# Nanobody contacts on a ribonuclease P protein

The site on the ribonuclease P protein component of a Flavobacteriaceae bacterium posed a mixed chemical problem. Greasy side chains needed covering, while nearby polar groups needed hydrogen-bond partners to replace any displaced water.

Target sequence: MIILPPKNNALKLRPLRGNNKIDSLFKNGLTSHSPALILKFQLDDNSLLKEFCVSVSKKKIPRAVDRNKIKRLLREIIRKNYNSIPSGKFLFIYNNNQIPTFASLCNEIEKLLNGL

Starting nanobody: QVQLVESGGGLAQAGGSLRLSCAASGRYSRAYNRAWFRQPPGKEREFVAAGIRVNGSTYYADSVKGRFTISRDNAKNTVYLQMNSLKPEDTAVYYCAARNTNDVGNPSKVTYWGQGTQVTVSS

Predicted structure:
């Protein structure tokens, strides 16, 4: 039997906003990586809030339409994995020159989150 | 919630060695960077050594560089501080720290502290 998450878990997963927060996370956050992704993060044991944002390397993926597609895929996958995300702030960076499949991103996101 | 438990402290002679251990437990404990700080008698807590989980980099206070070595056993979720060529100035309570940042050495960036283990170095 699969136990469903409590109601309102989606309300706890929100966009990370603010240049200062994102810059601090990029410069000083904890780091994990997978073949195509870099995760910068800070955990917050005192909160129920999970904030995230996604980024795609402009050097690796030059076309904006491709970057926006990758961002949409990442956001969808991250939201589906909310139970595996600790409370805190998370920056997911796509850092590969190939356009990923949905399946490849799913695998890499799951690997990153399970390794926390 | 992360718990850190230090062990291996005690009395040593100047020139001797000790090895401290810090076992971590709790959900997401493996995600944090680990570090050692110490508090000498009558002084503020000060940085000793730090490790960066993602790339294995290590950093040391100038006063211990070349004498102390931080290392990690991932299977045991335990970090160590090998302390060689001990001096009376190394006398302190040694604390293990879990840090929510790759920025090294800053006590204000420590999220969890251990309870500490006493190290005493006699002349």
């Amino acid at each position: 039997m699969i136990i469903l998450p409590p109601k309102n878990n989606a309300l706890k997963l929100r966009p990370l906003r603010g240049n200062n927060k994102i810059d601090s996370l990029f410069k000083n956050g904890l780091t994990s990586h997978s073949p195509a992704l870099i995760l910068k993060f800070q955990l917050d044991d005192n909160s129920l809030l999970k904030e995230f944002c996604v980024s795609v390397s402009k050097k690796k993926i030059p076309r904006a339409v491709d970057r926006n597609k990758i961002k949409r895929l990442l956001r969808e996958i991250i939201r589906k994995n909310y139970n595996s995300i600790p409370s805190g702030k998370f920056l997911f960076i796509y850092n590969n020159n190939q356009i990923p499949t949905f399946a490849s991103l799913c695998n890499e996101i799951e690997k990153l989150l399970n390794g926390l | 919630q992360v718990q850190l438990v230090e062990s291996g402290g005690g009395l040593a002679q100047a020139g001797g060695s000790l090895r401290l251990s810090c076992a971590a437990s709790g959900r997401y404990s493996r995600a944090y960077n680990r570090a050692w700080f110490r508090q000498p008698p009558g002084k503020e807590r000060e940085f000793v050594a730090a490790g960066i989980r993602v790339n294995g980099s290590t950093y040391y206070a100038d006063s211990v560089k070349g004498r102390f070595t931080i290392s990690r056993d991932n299977a045991k979720n335990t970090v160590y501080l090998q302390m060689n060529s001990l001096k009376p100035e190394d006398t302190a309570v040694y604390y293990c720290a879990a840090r929510n940042t790759n920025d090294v050495g800053n006590p204000s960036k420590v999220t969890y502290w251990g309870q500490g283990t006493q190290v005493t170095v006699s002349s």

The structures were computed rather than measured, so every binding effect here is a prediction. Numbering runs sequentially along each chain, not by an antibody scheme. All swaps were in the binder, and each variant was built on the parent, the best design up to that point.

## 1. A31G, N33A, R99I

In CDR1, Ala31 rested against target Phe41 and Leu116. Asn33 and CDR3's Arg99 grazed target Leu30. This set was predicted to outperform the starting design and became the parent.

Gly31 made only light contacts, Ala33 settled against target Leu30, and Ile99 still grazed it. Binder Arg27 and Asn102 gained hydrogen bonds to the target backbone, while Thr101 and Asn102 each lost an earlier bond. Nonpolar neighbors plausibly suited the leucine, though no swap was isolated.

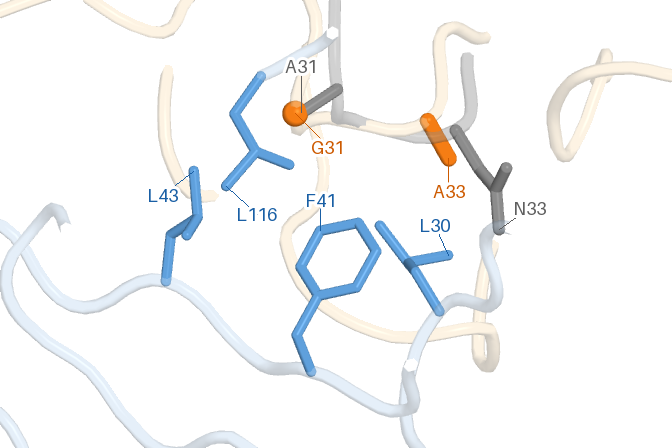
A31G and N33A near target Leu30, Phe41, Leu43 and Leu116, with old side chains gray, new ones orange and target residues blue. In every panel, a dashed line is a polar contact in that particular model; a bond that most other predictions lack is treated as absent in the text.

## 2. S29V, G31V, I99L

Ser29 had no steady partner, Gly31 skimmed target Leu30, Phe41, Leu43 and Leu116, and Ile99 brushed Leu30. Predicted binding was much lower.

Val31 pressed against target Phe41 and Leu116, Val29 found no partner, and Leu99 behaved like isoleucine. Despite gains elsewhere, binder Arg27, Ala33 and Thr101 lost contacts, suggesting that added bulk shifted the loops.

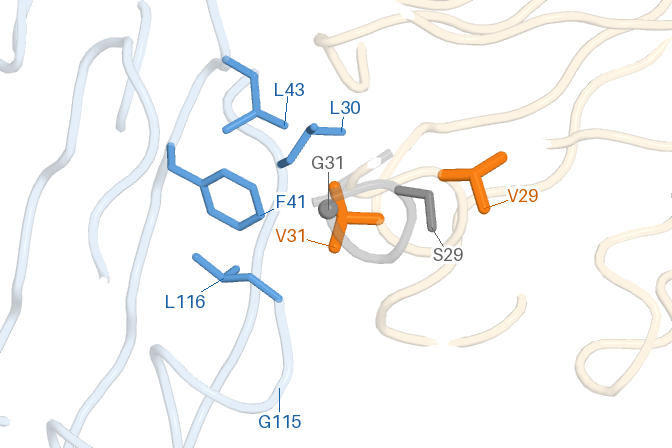
G31V and S29V with target Phe41, Leu43 and Leu116.

## 3. Y28L, G31P, N102D

Tyr28 lay against target Pro86 and Leu116, and Gly31 skimmed the hydrophobic patch. Asn102 hydrogen-bonded to the backbone of target Lys27 and Asn28. Modeled association was strongly disfavored relative to the parent.

The variant could not be placed reliably. Aspartate lacks asparagine's side-chain hydrogen-bond donor, one possible cause alongside the lost ring and stiffened CDR1.

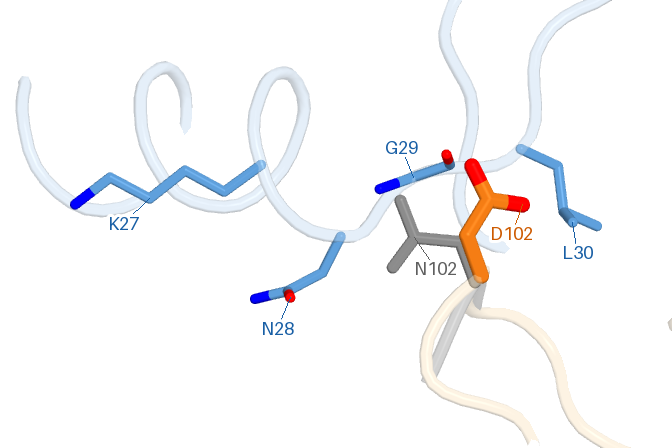
N102D beside target Lys27, Asn28, Gly29 and Leu30.

## 4. G31P, Y32F, N100F

Gly31 and Tyr32 both met target Leu43, while Asn100 bonded to its backbone and leaned on target Gln42. The set was predicted to underperform the parent badly.

Its position was uncertain. Phenylalanine cannot reproduce an amide's hydrogen bonding, and proline may have distorted CDR1.

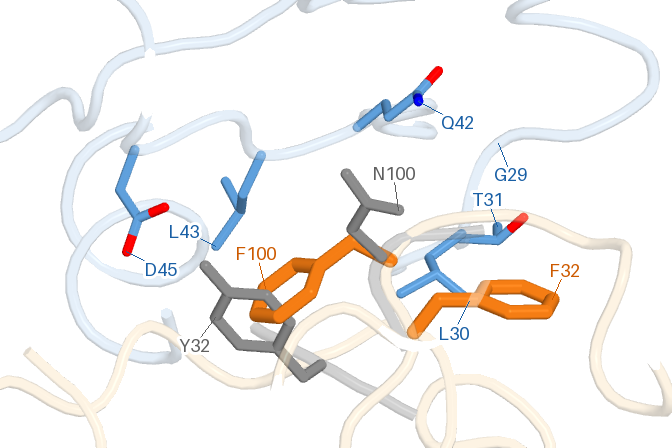
N100F and Y32F overlaid on the parent's pose, near target Gln42, Leu43 and Asp45.

## 5. G31R, T101I, Y112R

Gly31 bordered the hydrophobic patch, Thr101 contacted target Gln42, and Tyr112 hydrogen-bonded to target Asp45. Computed binding fell sharply.

No dependable complex emerged. Arg112 could in principle pair with the aspartate, but Arg31 probably brought bulk and charge into greasy surroundings.

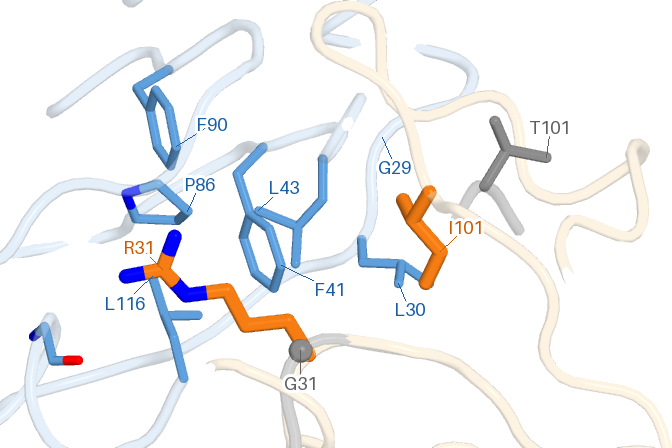
G31R and T101I overlaid on the parent's pose, with target Leu30, Phe41, Leu43 and Leu116.

## 6. R27L, N100V, T101L

Arg27 and Asn100 bonded to the backbone of target Asn83 and Leu43, respectively, and Thr101 touched target Gln42. Predicted association was heavily disfavored against the parent.

The arrangement was unresolved. None of the new side chains could hydrogen-bond, which may have left target backbone groups unpaired.

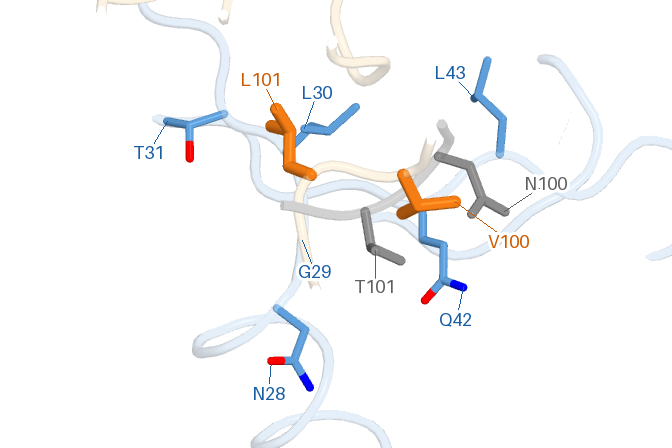
T101L and N100V overlaid on the parent's pose, beside target Gln42 and Leu43.

## 7. Y28H, Y32G, I52L

Tyr28 covered target Pro86 and Leu116, Tyr32 covered target Leu43, and CDR2's Ile52 grazed target Leu30. In the prediction, these swaps fell far behind the parent.

No binding mode was trustworthy. Shrinking one ring and deleting the other probably sacrificed hydrophobic cover.

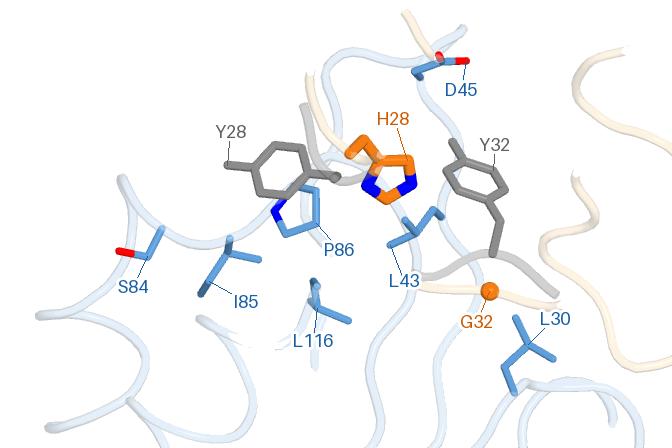
Y28H and Y32G overlaid on the parent's pose, near target Leu43, Pro86 and Leu116.

## 8. Y28W, Y32W, I52L

The same two tyrosines lay over target Pro86, Leu116 and Leu43, with Ile52 at the edge of target Leu30. Modeled binding was far lower.

Both tryptophans kept those contacts, and Trp28 also reached target Ile85. Leu52 slipped off target Leu30, and binder Thr101 left target Gln42. These small changes did not readily explain so large a drop.

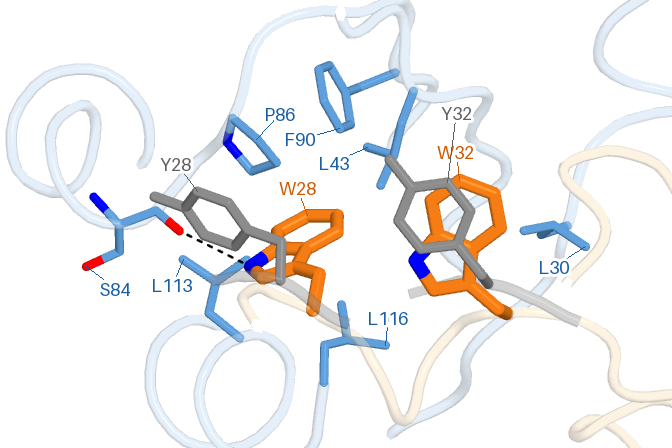
Y28W and Y32W with target Leu43, Pro86 and Leu116.

## 9. A33F, N55Q, I99L

Ala33 sat against target Leu30, Ile99 brushed it, and Asn55 had no lasting contact. Computed association was much less favorable than the parent's.

The binder's placement was doubtful. A phenyl ring may have been too large for the space alanine occupied.

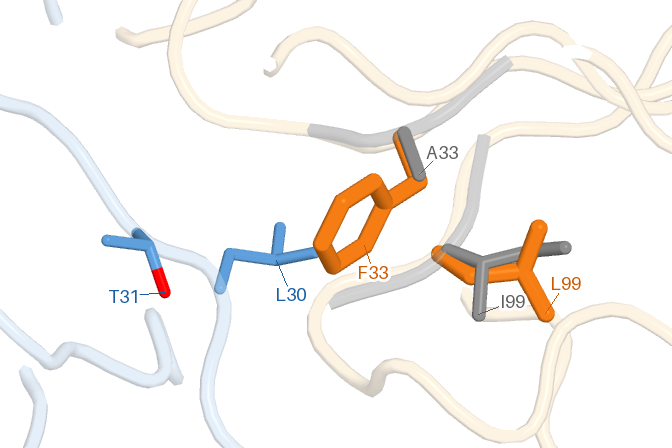
A33F and I99L overlaid on the parent's pose, beside target Leu30 and Thr31.

## 10. R27K, I52V, I99W

Arg27 bonded to the backbone of target Asn83, while both isoleucines lightly touched target Leu30. The set was predicted to trail the parent by a wide margin.

No reliable geometry resulted. Lysine kept the charge but offered less reach, and tryptophan could have crowded the neighboring loops.

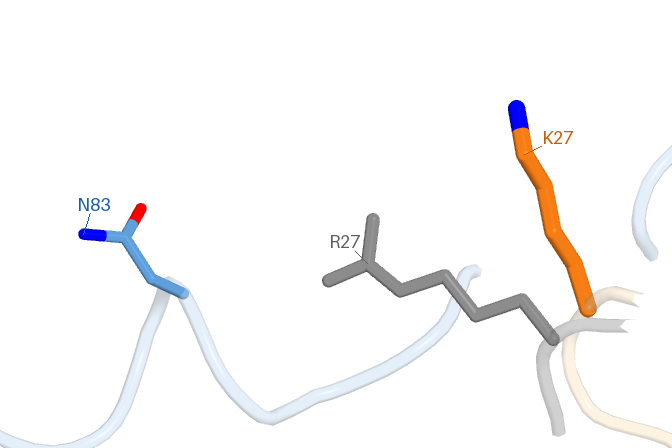
R27K overlaid on the parent's pose, with target Asn83.

## 11. Y28H, G31K, Y32F

Tyr28, Gly31 and Tyr32 lined the patch formed by target Leu43, Pro86 and Leu116. Predicted binding dropped steeply.

The interface remained undefined. Charged lysine and the more polar histidine seemed likelier causes than the conservative phenylalanine swap.

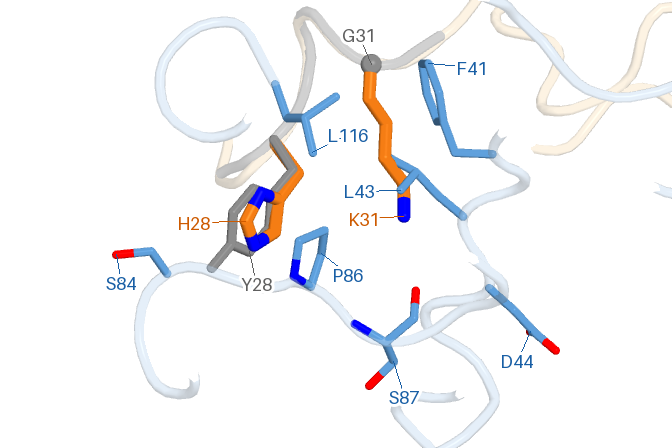
Y28H and G31K overlaid on the parent's pose, near target Phe41, Leu43, Pro86 and Leu116.

## 12. I99V, N100Q, Y112R

Ile99 brushed target Leu30, Asn100 bonded to the backbone of target Leu43, and Tyr112 bonded to target Asp45. Modeled association was strongly disfavored.

The variant had no convincing placement. Glutamine preserved the amide, but its extra carbon may have spoiled the bonding distance.

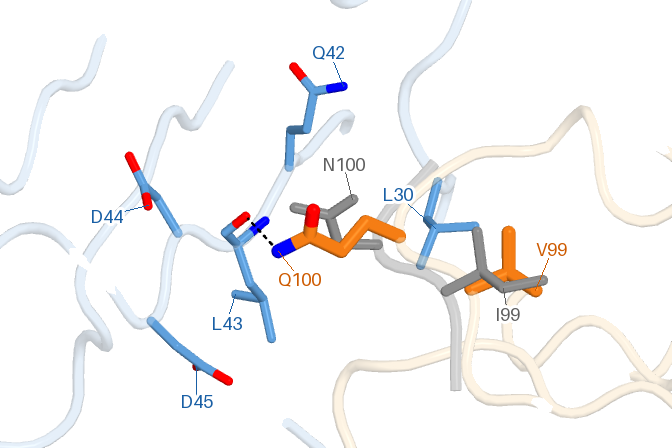
N100Q and I99V with target Leu30, Gln42 and Leu43.

## 13. Y28F, A33D, N100G

Tyr28 contacted target Pro86 and Leu116, Ala33 met target Leu30, and Asn100 engaged target Gln42 and Leu43. These swaps were predicted to perform far below the parent.

The orientation was uncertain. Aspartate beside a leucine and the loss of the Asn100 amide were both plausible penalties.

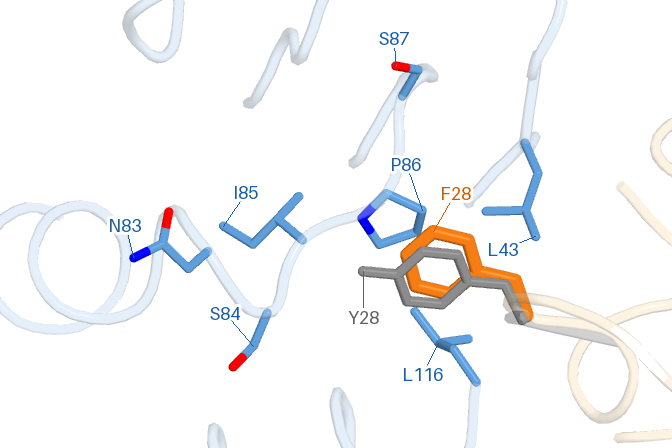
Y28F overlaid on the parent's pose, near target Pro86 and Leu116.

## 14. Y28W, N102E, Y112H

Tyr28 rested against target Pro86 and Leu116, Asn102 held the backbone of target Lys27 and Asn28, and Tyr112 bonded to target Asp45. Computed binding was much weaker.

No pose could be trusted. Glutamate's side chain cannot donate to a backbone carbonyl, and histidine may have fallen short of the aspartate.

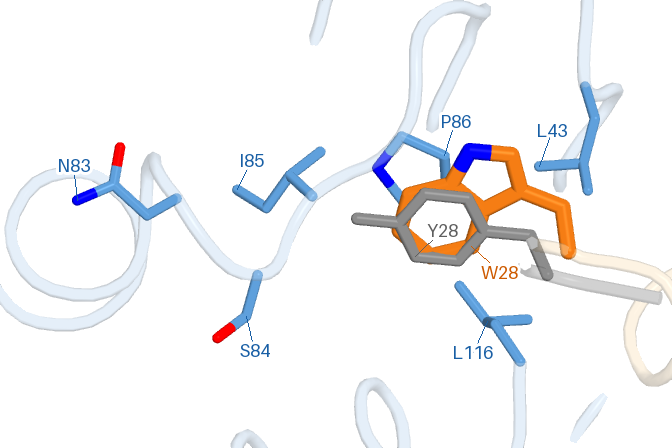
Y28W overlaid on the parent's pose, with target Ile85, Pro86 and Leu116.

## 15. N55D, D103N, G105R

Asn55 in CDR2 and Asp103 and Gly105 in CDR3 had no persistent target contacts. Predicted association was favored over the parent, and this variant replaced it.

The new residues made no steady contacts either, so the interface did not explain the gain. An indirect effect on loop shape was possible.

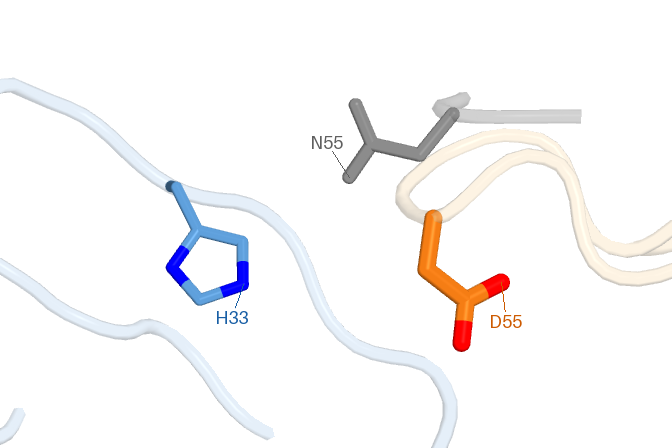
N55D with target His33.

## 16. G31P, A33Q, N102F

Gly31 and Ala33 lay by the hydrophobic patch, and Asn102 bonded to the backbone of target Lys27 and Asn28. The set was predicted to underperform the new parent severely.

The complex was poorly defined. Phenylalanine removed an amide, while proline and glutamine may have strained or crowded CDR1.

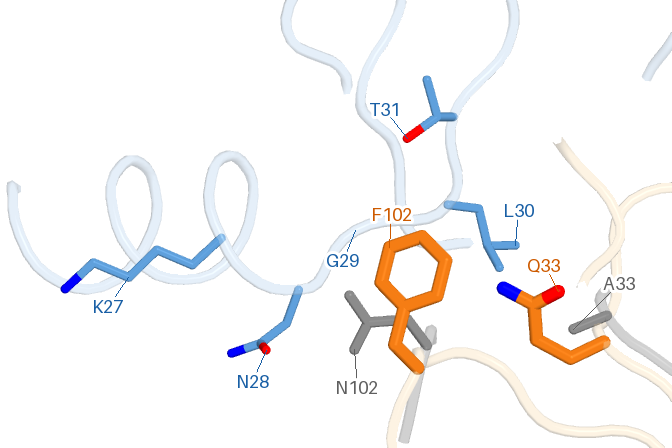
N102F and A33Q near target Lys27, Asn28 and Leu30.

## The resulting design

Variant 15 was the best overall, carrying A31G, N33A, R99I, N55D, D103N and G105R. It was predicted to bind better than the start, with a confidently modeled interface.

Final sequence: QVQLVESGGGLAQAGGSLRLSCAASGRYSRGYARAWFRQPPGKEREFVAAGIRVDGSTYYADSVKGRFTISRDNAKNTVYLQMNSLKPEDTAVYYCAAINTNNVRNPSKVTYWGQGTQVTVSS

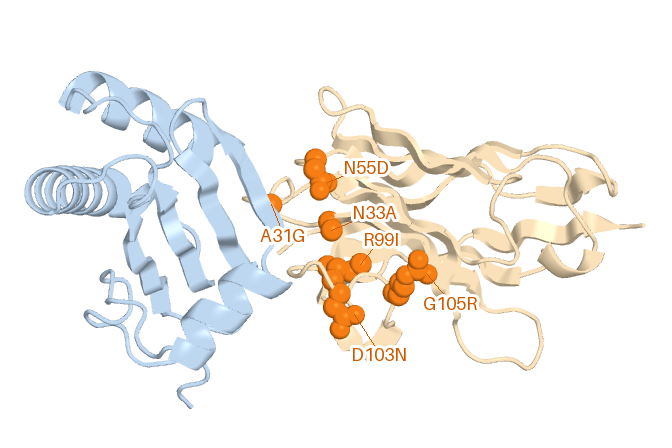
The whole final complex, with the target pale blue, the binder pale orange and side chains that differ from the start as orange spheres.

## What the target favored

The predictions favored binder Tyr28 over target Pro86 and Leu116, and Tyr32 over target Leu43. Small residues at binder 31 and 33 and isoleucine at 99 suited the area around target Leu30. Binder Val54 covered target Thr31 through His33, and Arg30 lay against target Leu116.

Polar groups held the rest. Binder Asn100 and Asn102 bonded to the target backbone at Leu43 and Lys27–Asn28, Thr101 met target Gln42, and Arg53 bonded to the backbone of target Gly115. Target Asp45 took hydrogen bonds from binder Tyr32, Tyr112 and the Gln1 backbone.

The predictions disfavored sets that added bulk or charge at binder 31 or 33, or replaced Tyr28, Tyr32, Tyr112, Asn100 or Asn102. Because swaps always came in groups, these preferences remained inferences. Overall, the models favored keeping those tyrosines and short amides, with small side chains facing the hydrophobic patch.